# Fitting a helical minibinder to a mixed surface

How does a small protein cover hydrophobic side chains when charged ones lie right beside them? Burying a greasy surface is usually favorable, but taking water away from a charge is costly unless a partner replaces it. This site poses that problem, with methionine, leucine and valine set among acidic and basic residues. It belongs to a Frankia protein, the cytotoxic translational repressor of a toxin-antitoxin stability system.

Target sequence: MSDKHEVTLSASAERDLAKLAELTRGEVRRFLDGKLRDDPRKAGTPIPGEQVGMHEASGRTWRILYRIDANTQTVRVMVVAPRGSRTRIVPTIGTSSPATGWRRI

Starting minibinder, 94 residues: SKKLNKEFNEIMTSNVLEAVKLHEKDPKNGDFLYKIIWAFYRSKKDGLLDDIKDVDELIEITEEDLKKAKNPTVKKVLREQIKYLKKVRKYLAQ

Predicted complex (target, then binder):
């Protein structure tokens, strides 16, 4: 059964998306406009804390963290990150800086 | 160990709920907390908690983040993650 939802991105996720390589950004946008919009529960997998509707999905070069709100039929993309061998998604904490980035380990 | 895995899931559940609550009143710090929690989750899923050297690096990074953090909820989550990572390290050292 299709479970089509409205997809929005947080301000942080918009900045994450802008930092991706052009091809990867295009892949993410197609995923958001396709599979994620059409059936967000099948588009990825839930993570612990399922009661709040938190899910992750990945492609070859990207990962996203998103939250499903079934009552309003919306999906909010919270984090977008590149995917790579041994690349760890580790944010750099700043007080109010919008330049928080991801580190490799 | 099954006990450490159960504790990991409990921490994740608690942390996600804290992040949702924080986001309602402080969206910027809430979004940042989501990134912290997801990084912790990915560390487990990517096998970084299976090797003492990786765990030591994670503890160092997380302690650095704690020193810089100002939001009380973010600090609380980071302290909990450090405590858990130290338990994992002790288990691996056996």
């Amino acid at each position: 059964m299709s479970d089509k939802h409205e997809v929005t991105l947080s301000a942080s996720a918009e900045r994450d998306l802008a930092k991706l390589a052009e091809l990867t950004r295009g892949e993410v946008r197609r995923f958001l406009d396709g599979k994620l919009r059409d059936d967000p529960r099948k588009a990825g997998t839930p993570i612990p804390g399922e009661q709040v509707g938190m899910h992750e999905a990945s492609g070859r070069t990207w990962r996203i963290l998103y939250r499903i709100d079934a009552n309003t039929q919306t999906v909010r993309v919270m984090v977008v990150a590149p995917r790579g061998s041994r690349t760890r998604i580790v944010p750099t904490i700043g007080t109010s800086s919008p330049a928080t980035g991801w580190r490799r380990i | 160990s099954k006990k450490l895995n159960k504790e990991f899931n409990e921490i994740m559940t608690s942390n996600v709920l804290e992040a949702v609550k924080l986001h309602e009143k402080d969206p910027k710090n809430g979004d940042f907390l989501y990134k912290i929690i997801w990084a912790f989750y990915r560390s487990k899923k990517d096998g970084l908690l299976d090797d003492i050297k990786d765990v030591d690096e994670l503890i160092e990074i997380t302690e650095e983040d704690l020193k810089k953090a100002k939001n009380p909820t973010v600090k609380k989550v980071l302290r909990e993650q450090i405590k858990y990572l130290k338990k994992v390290r002790k288990y691996l050292a056996q």

All structures and binding effects here are model predictions, and experiments might show something different.

The binder lays helix 2 across the target's strands, with helices 1 and 3 reaching the flanking loops. Each round makes one or two substitutions in the incumbent, the best design so far.

## Helix 2 and its neighbors on helix 1

What happens when H23R on helix 1 is paired with D31S on helix 2? The predicted effect is neutral, and the starting design remains the incumbent. The arginine rests against target M78 as the histidine does, though it brings a positive charge near target R76. The serine only grazes target S12, and binder K35 loses its hydrogen bond to that residue, while binder Y34 gains contact with target L65. These shifts may be minor, or they may cancel.

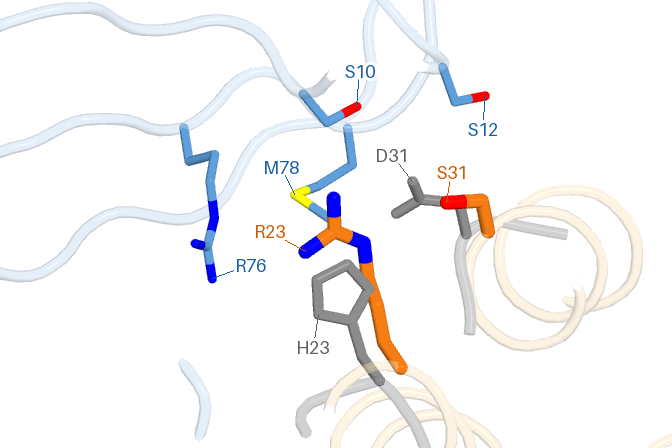
H23R and D31S near target S12, R76 and M78, with old side chains gray, new ones orange and target residues blue. Only one of the repeated predictions is pictured each time, with dashes for its possible hydrogen bonds; the discussion ignores those that don't recur across predictions.

What does Y41I, farther along helix 2, do? It leaves the modelled interaction about as strong as before and is not kept. Tyrosine lies against target I47, P48 and E56, whereas isoleucine scarcely reaches I47. A side chain can evidently touch a broad patch without being essential.

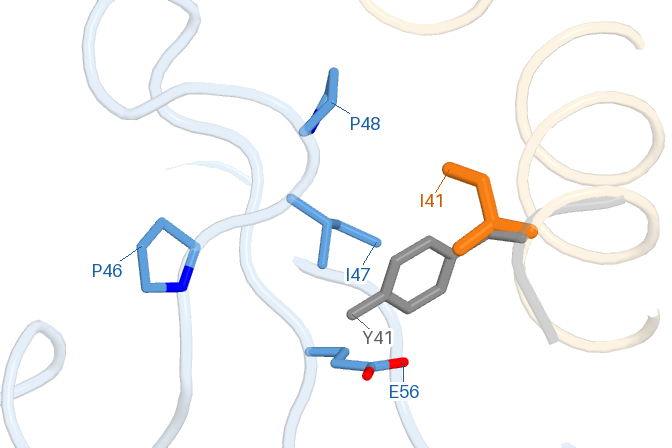
Y41I beside target I47, P48 and E56.

How about V20S on helix 1 together with S43Y on helix 2? By the model, this variant is about as likely to bind as the incumbent, which stays. Serine keeps only a trace of the valine's contact with target V52 and R67, and binder position 43 has no steady partner on the target with either side chain.

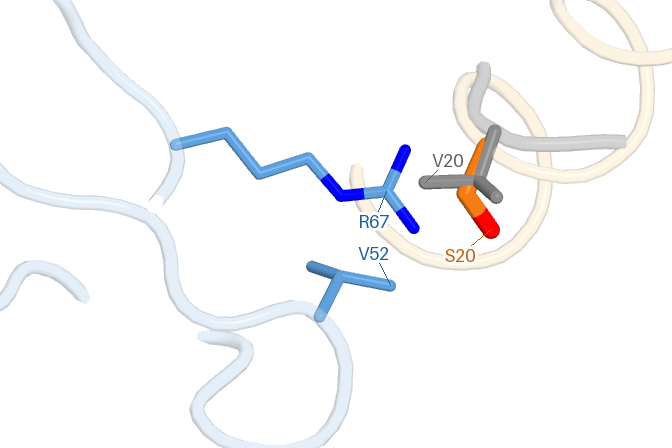
V20S with target V52 and R67.

Suppose helix 2 takes both K35M and D46K: what follows? The design is far less likely to bind, by the model, and both are dropped. In the incumbent, K35 forms a salt bridge with target D16, hydrogen bonds to S12 and lies against V79, P91 and W102. Binder D46 pairs with target R63. Methionine removes one charge and lysine reverses the other, so both salt bridges are presumably lost. The variant cannot be placed reliably on the target, however, and neither substitution can be blamed alone.

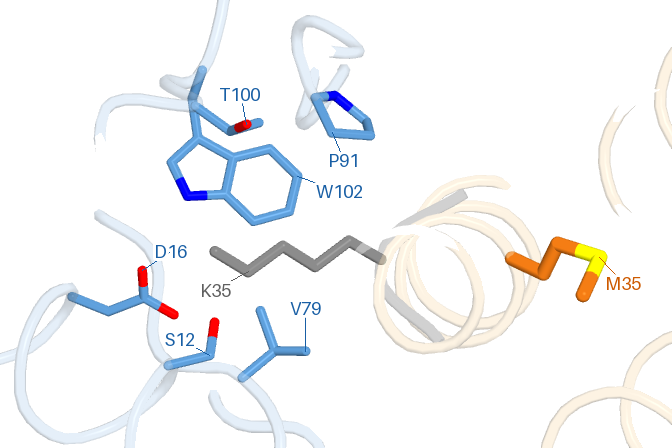
K35M, with the variant laid onto the earlier design's pose, among target S12, D16, V79, P91 and W102.

What if Y34E puts an acid in place of a ring on helix 2? The modelled interaction gets weaker, so tyrosine stays. Glutamate keeps contact with target M78 and gains a salt bridge to target R76, which binder H23 now also engages, but it gives up target M54. Elsewhere, binder K35 and W38 lose some packing, and binder D65 loses its salt bridge to target R103. The new polar contacts apparently do not repay the lost hydrophobic cover.

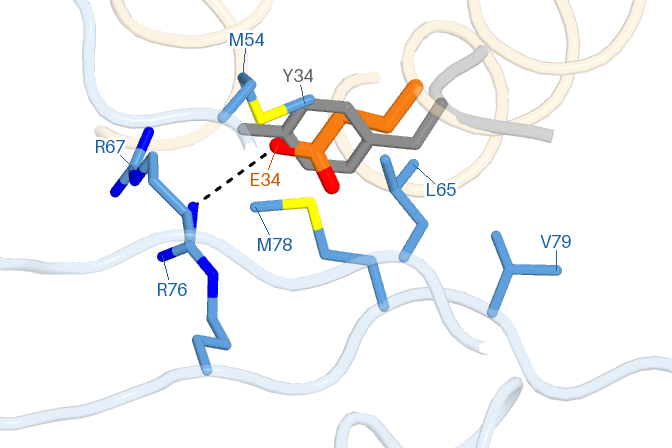
Y34E near target M54, L65, R76 and M78.

One turn along the helix, how does W38F fare? It is expected to enhance affinity greatly, and this variant becomes the incumbent. Phenylalanine keeps the tryptophan's contacts with target E56, R63, I64, L65 and V79, while giving up I89 and a hydrogen bond to E56. Binder Y34 also gains contact with target L65. The smaller ring may let the helix settle more comfortably, although the contacts alone do not explain so large a gain.

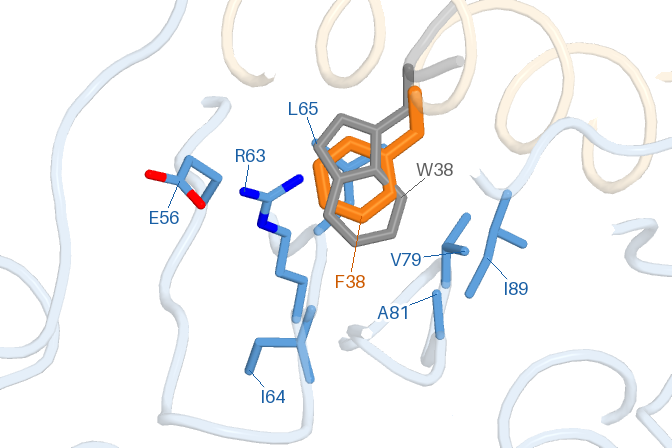
W38F among target E56, R63, I64, L65, V79 and I89.

With F38 in place, what comes of exchanging one positive side chain for another in K35R? The predicted effect is strongly negative, and lysine is retained. Arginine still pairs with target D16 and hydrogen bonds to S12, even adding a bond to its backbone. Yet the lysine's packing against target V79 and W102 disappears, and binder Y34 comes away from target L65. The likely lesson is that this site selects for shape as well as charge, and the broad guanidinium group fits poorly.

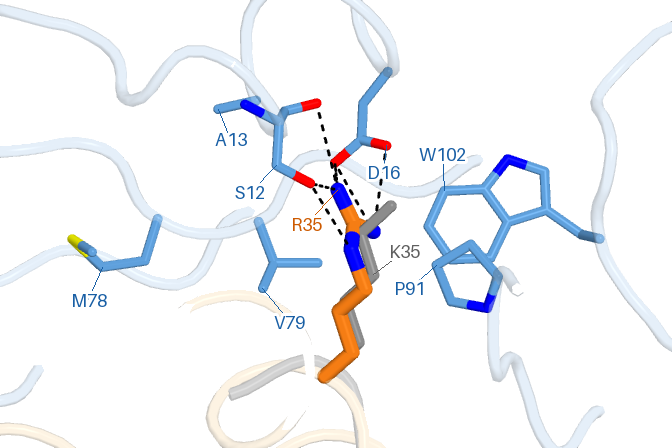
K35R with target S12, D16, V79 and W102.

## The flanking loops

On helix 3, what is the effect of removing a charge with D65N? Expected affinity hardly moves, and the incumbent stands. In the current model the aspartate only brushes target T92. Asparagine, whose amide can donate hydrogen bonds, reaches the backbone of target P91 and I93 and rests on I93. Such bonds may simply replace those made with water.

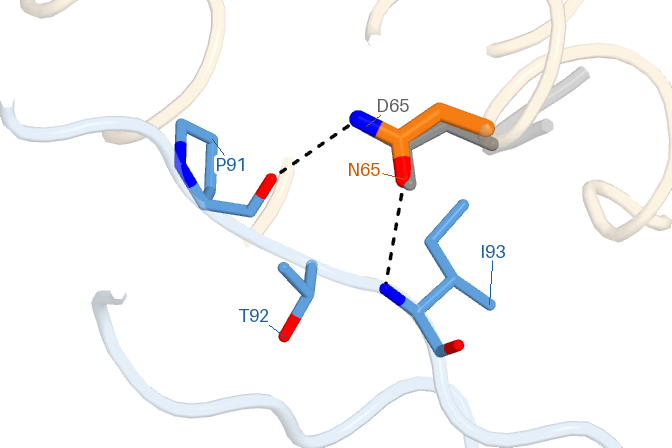
D65N beside target P91, T92 and I93.

On the other flank, what does the added bulk of T13W do on helix 1? The modelled interaction is essentially unchanged, so threonine stays. Tryptophan trades a hydrogen bond to the backbone of target G49 for wider contact across P48, G49 and Q51, while binder E64 loses its salt bridge to target R103. Covering more of this loop brings no net benefit here.

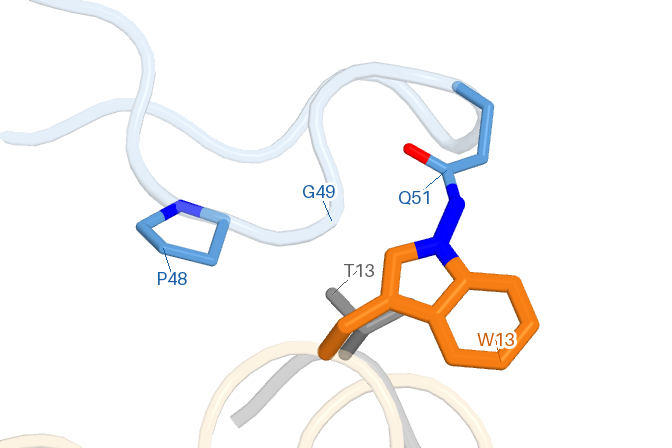
T13W against target P48, G49 and Q51.

And N9V, a turn earlier on helix 1? Its predicted effect is neutral, and it is not carried forward. Asparagine and valine both sit against target P48. Binder V16 gains contact with target V52, and binder K35 loses its hydrogen bond to target S12, which again goes missing without a net penalty.

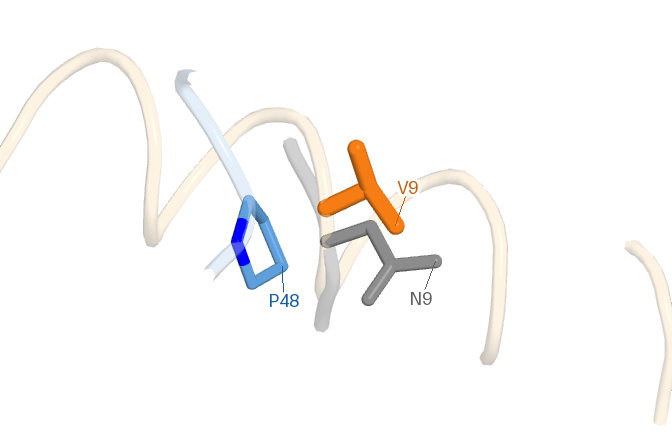
N9V next to target P48.

## Where the strands meet the loop beside helix 1

What if one side chain grows while another shrinks, with M12W on helix 1 and Y34V on helix 2? The pair is expected to reduce affinity sharply and is set aside. Where methionine rests on target P48, tryptophan bonds to that residue's backbone and leans on I47. Valine keeps target M78 but loses M54 and L65, and binder F38 parts from target R63 and I64. Losing the ring is a plausible cause, given Y34E, but the tryptophan may contribute too.

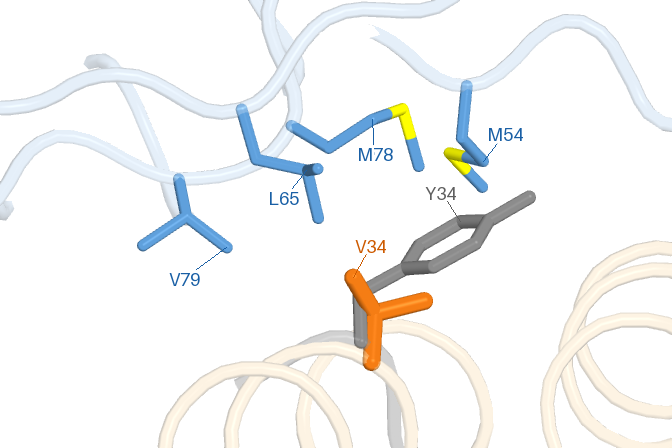
Y34V facing target M54, L65, M78 and V79.

How does helix 1 respond to a small acid, T13D? The variant is neither more nor less likely to bind, by the model, and the incumbent remains. Aspartate preserves the threonine's hydrogen bond to the backbone of target G49 and shifts its packing to P48. Binder K35 loses touch with target W102, and binder E64 loses its pairing with target R103, at no evident cost.

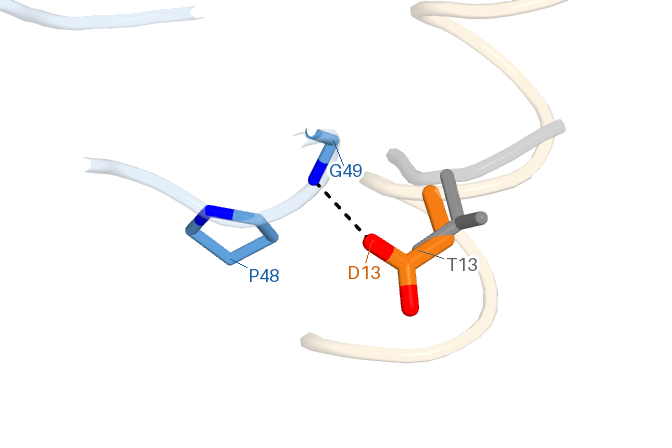
T13D beside target P48 and G49.

What about an acid on helix 2, through K35E? The modelled interaction gets much weaker, and the substitution is rejected. Glutamate still touches target V79, but it loses S12 and W102 and puts a negative charge beside D16. Binder L58 and I61 also lose contact with target I105. Turning an attraction into a repulsion is the simplest explanation.

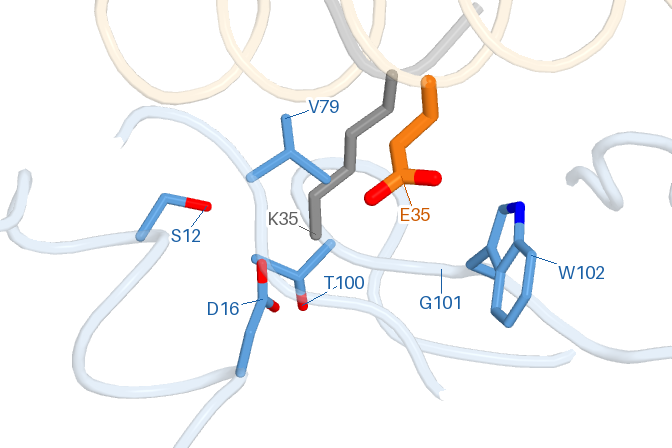
K35E near target S12, D16, V79 and W102.

Next door, what does the polar but uncharged Y34Q bring? By the model, the design becomes far less likely to bind, so tyrosine stays. The ring spans target M54, L65 and M78, while glutamine reaches only M78. With no other contact changing, this is the cleanest suggestion that binder position 34 needs to cover the whole hydrophobic patch.

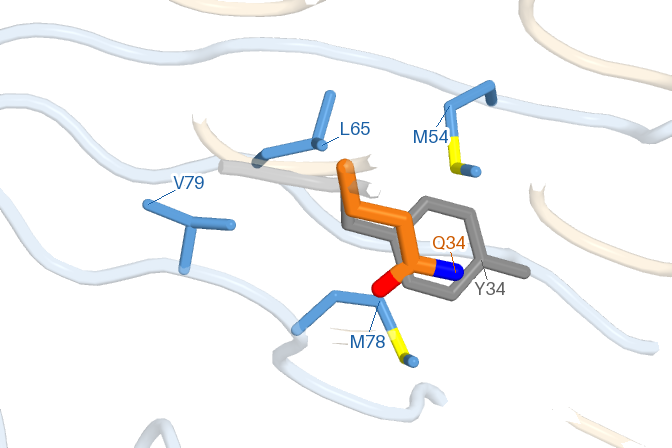
Y34Q with target M54, L65, M78 and V79.

What happens when L17K places a charge on helix 1? No appreciable change in affinity is expected, and leucine is retained. Leucine only skims target V52, and lysine only skims Q51. The position seems to lie at the rim, where a charge can remain in water.

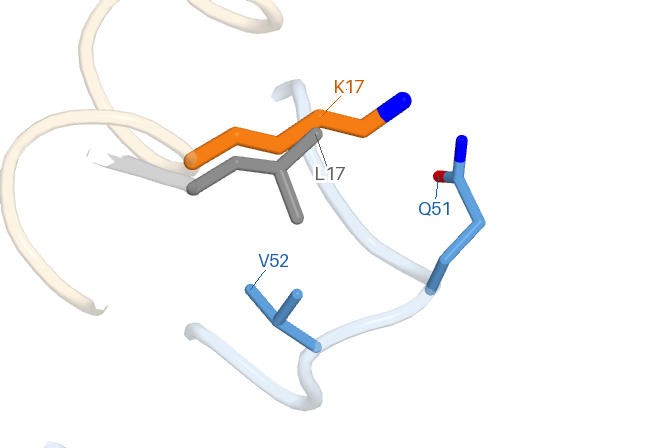
L17K near target Q51 and V52.

## The strands and the target's C-terminal stretch

How does helix 2 fare with Y34F and R42L together? The predicted effect is positive, and both substitutions join F38 in a new incumbent. Phenylalanine covers target M54, L65 and M78 just as tyrosine does. Leucine keeps the arginine's packing against target R63 and removes a positive charge from beside it, at the price of a hydrogen bond to the backbone of target I89. Relief of repulsion may help, as may shedding a hydroxyl near a greasy patch, but this round cannot separate the two.

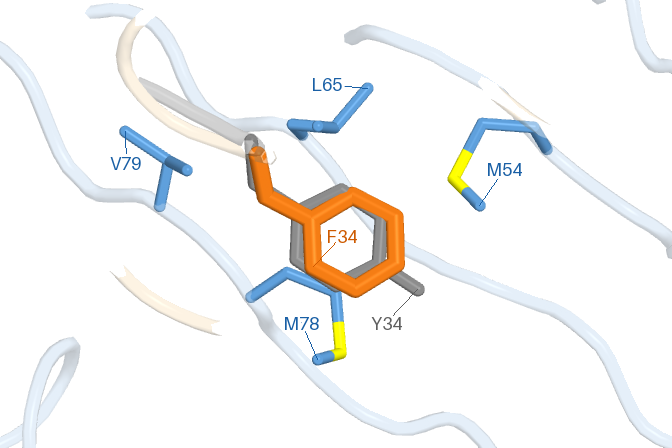
Y34F over target M54, L65, M78 and V79.

What do two added acids do, T13E on helix 1 and L48D in the loop after helix 2? The modelled interaction holds about level, and neither is kept. Glutamate settles against target P48, which threonine now meets only lightly. Aspartate forms a salt bridge with target R88 but loses the leucine's contact with target I105, perhaps an even exchange.

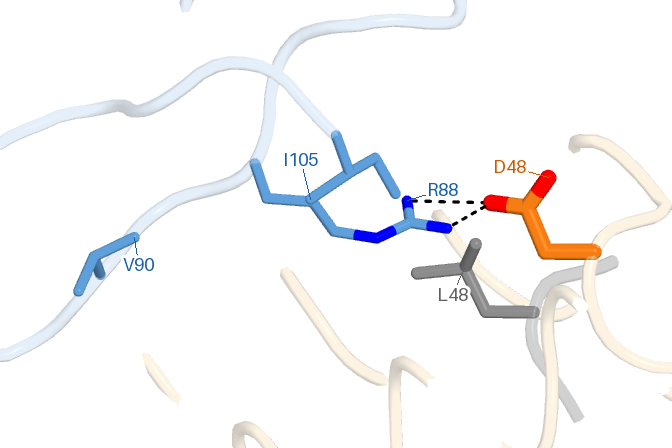
L48D beside target R88, V90 and I105.

How does D65N on helix 3 behave in this newer incumbent? Once more the predicted effect is neutral, and aspartate stays. Here the aspartate already touches target I93 and hydrogen bonds to its backbone. Asparagine does both and adds a bond to the backbone of target P91, which appears to be worth little.

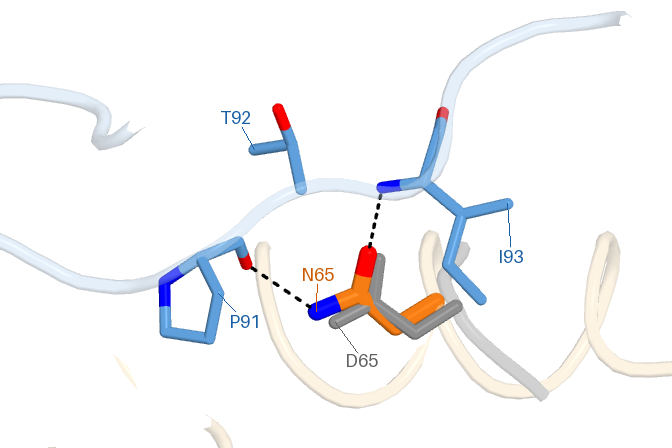
D65N with target P91, T92 and I93.

## What the target wants from a binder

The best design overall carries Y34F, W38F and R42L. By the model, it is far more likely to bind than the starting design, and its interface is predicted with confidence.

Final sequence: SKKLNKEFNEIMTSNVLEAVKLHEKDPKNGDFLFKIIFAFYLSKKDGLLDDIKDVDELIEITEEDLKKAKNPTVKKVLREQIKYLKKVRKYLAQ

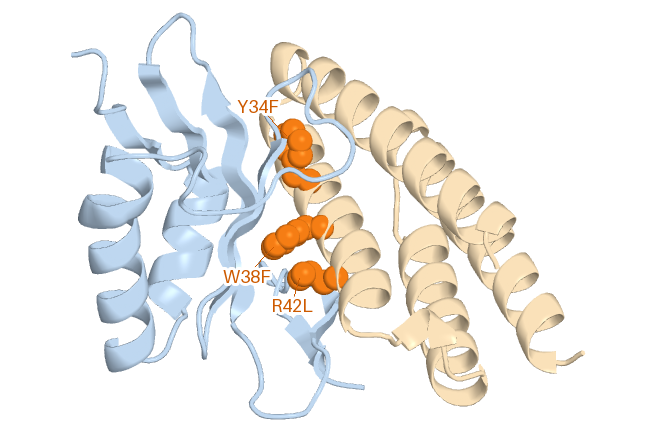
The whole final complex, with the target pale blue, the binder pale orange and the side chains changed by Y34F, W38F and R42L as orange spheres.

The predictions put the weight of the interface on binder positions 34, 35 and 38 of helix 2. At 34 they favor an aromatic ring, phenylalanine or tyrosine, broad enough to span target M54, L65 and M78. At 35 they favor lysine, which pairs with target D16 while lying against V79. At 38 they strongly prefer phenylalanine to tryptophan. Leucine at 42 suits the neighborhood of target R63, though its benefit is seen only together with Y34F.

The edges are more permissive. The substitutions tried at binder positions 9, 13, 17, 41 and 65 make little predicted difference, as do those tested in pairs at 20, 23, 31, 43 and 48.

The predictions argue against replacing the ring at binder position 34 with a smaller or polar side chain, and against either an acid or an arginine at 35. They also give no reason to add hydrogen bonds or salt bridges for their own sake. They favor a binder that covers the target's hydrophobic strand surface with rings of suitable size and sets a slender positive side chain beside target D16.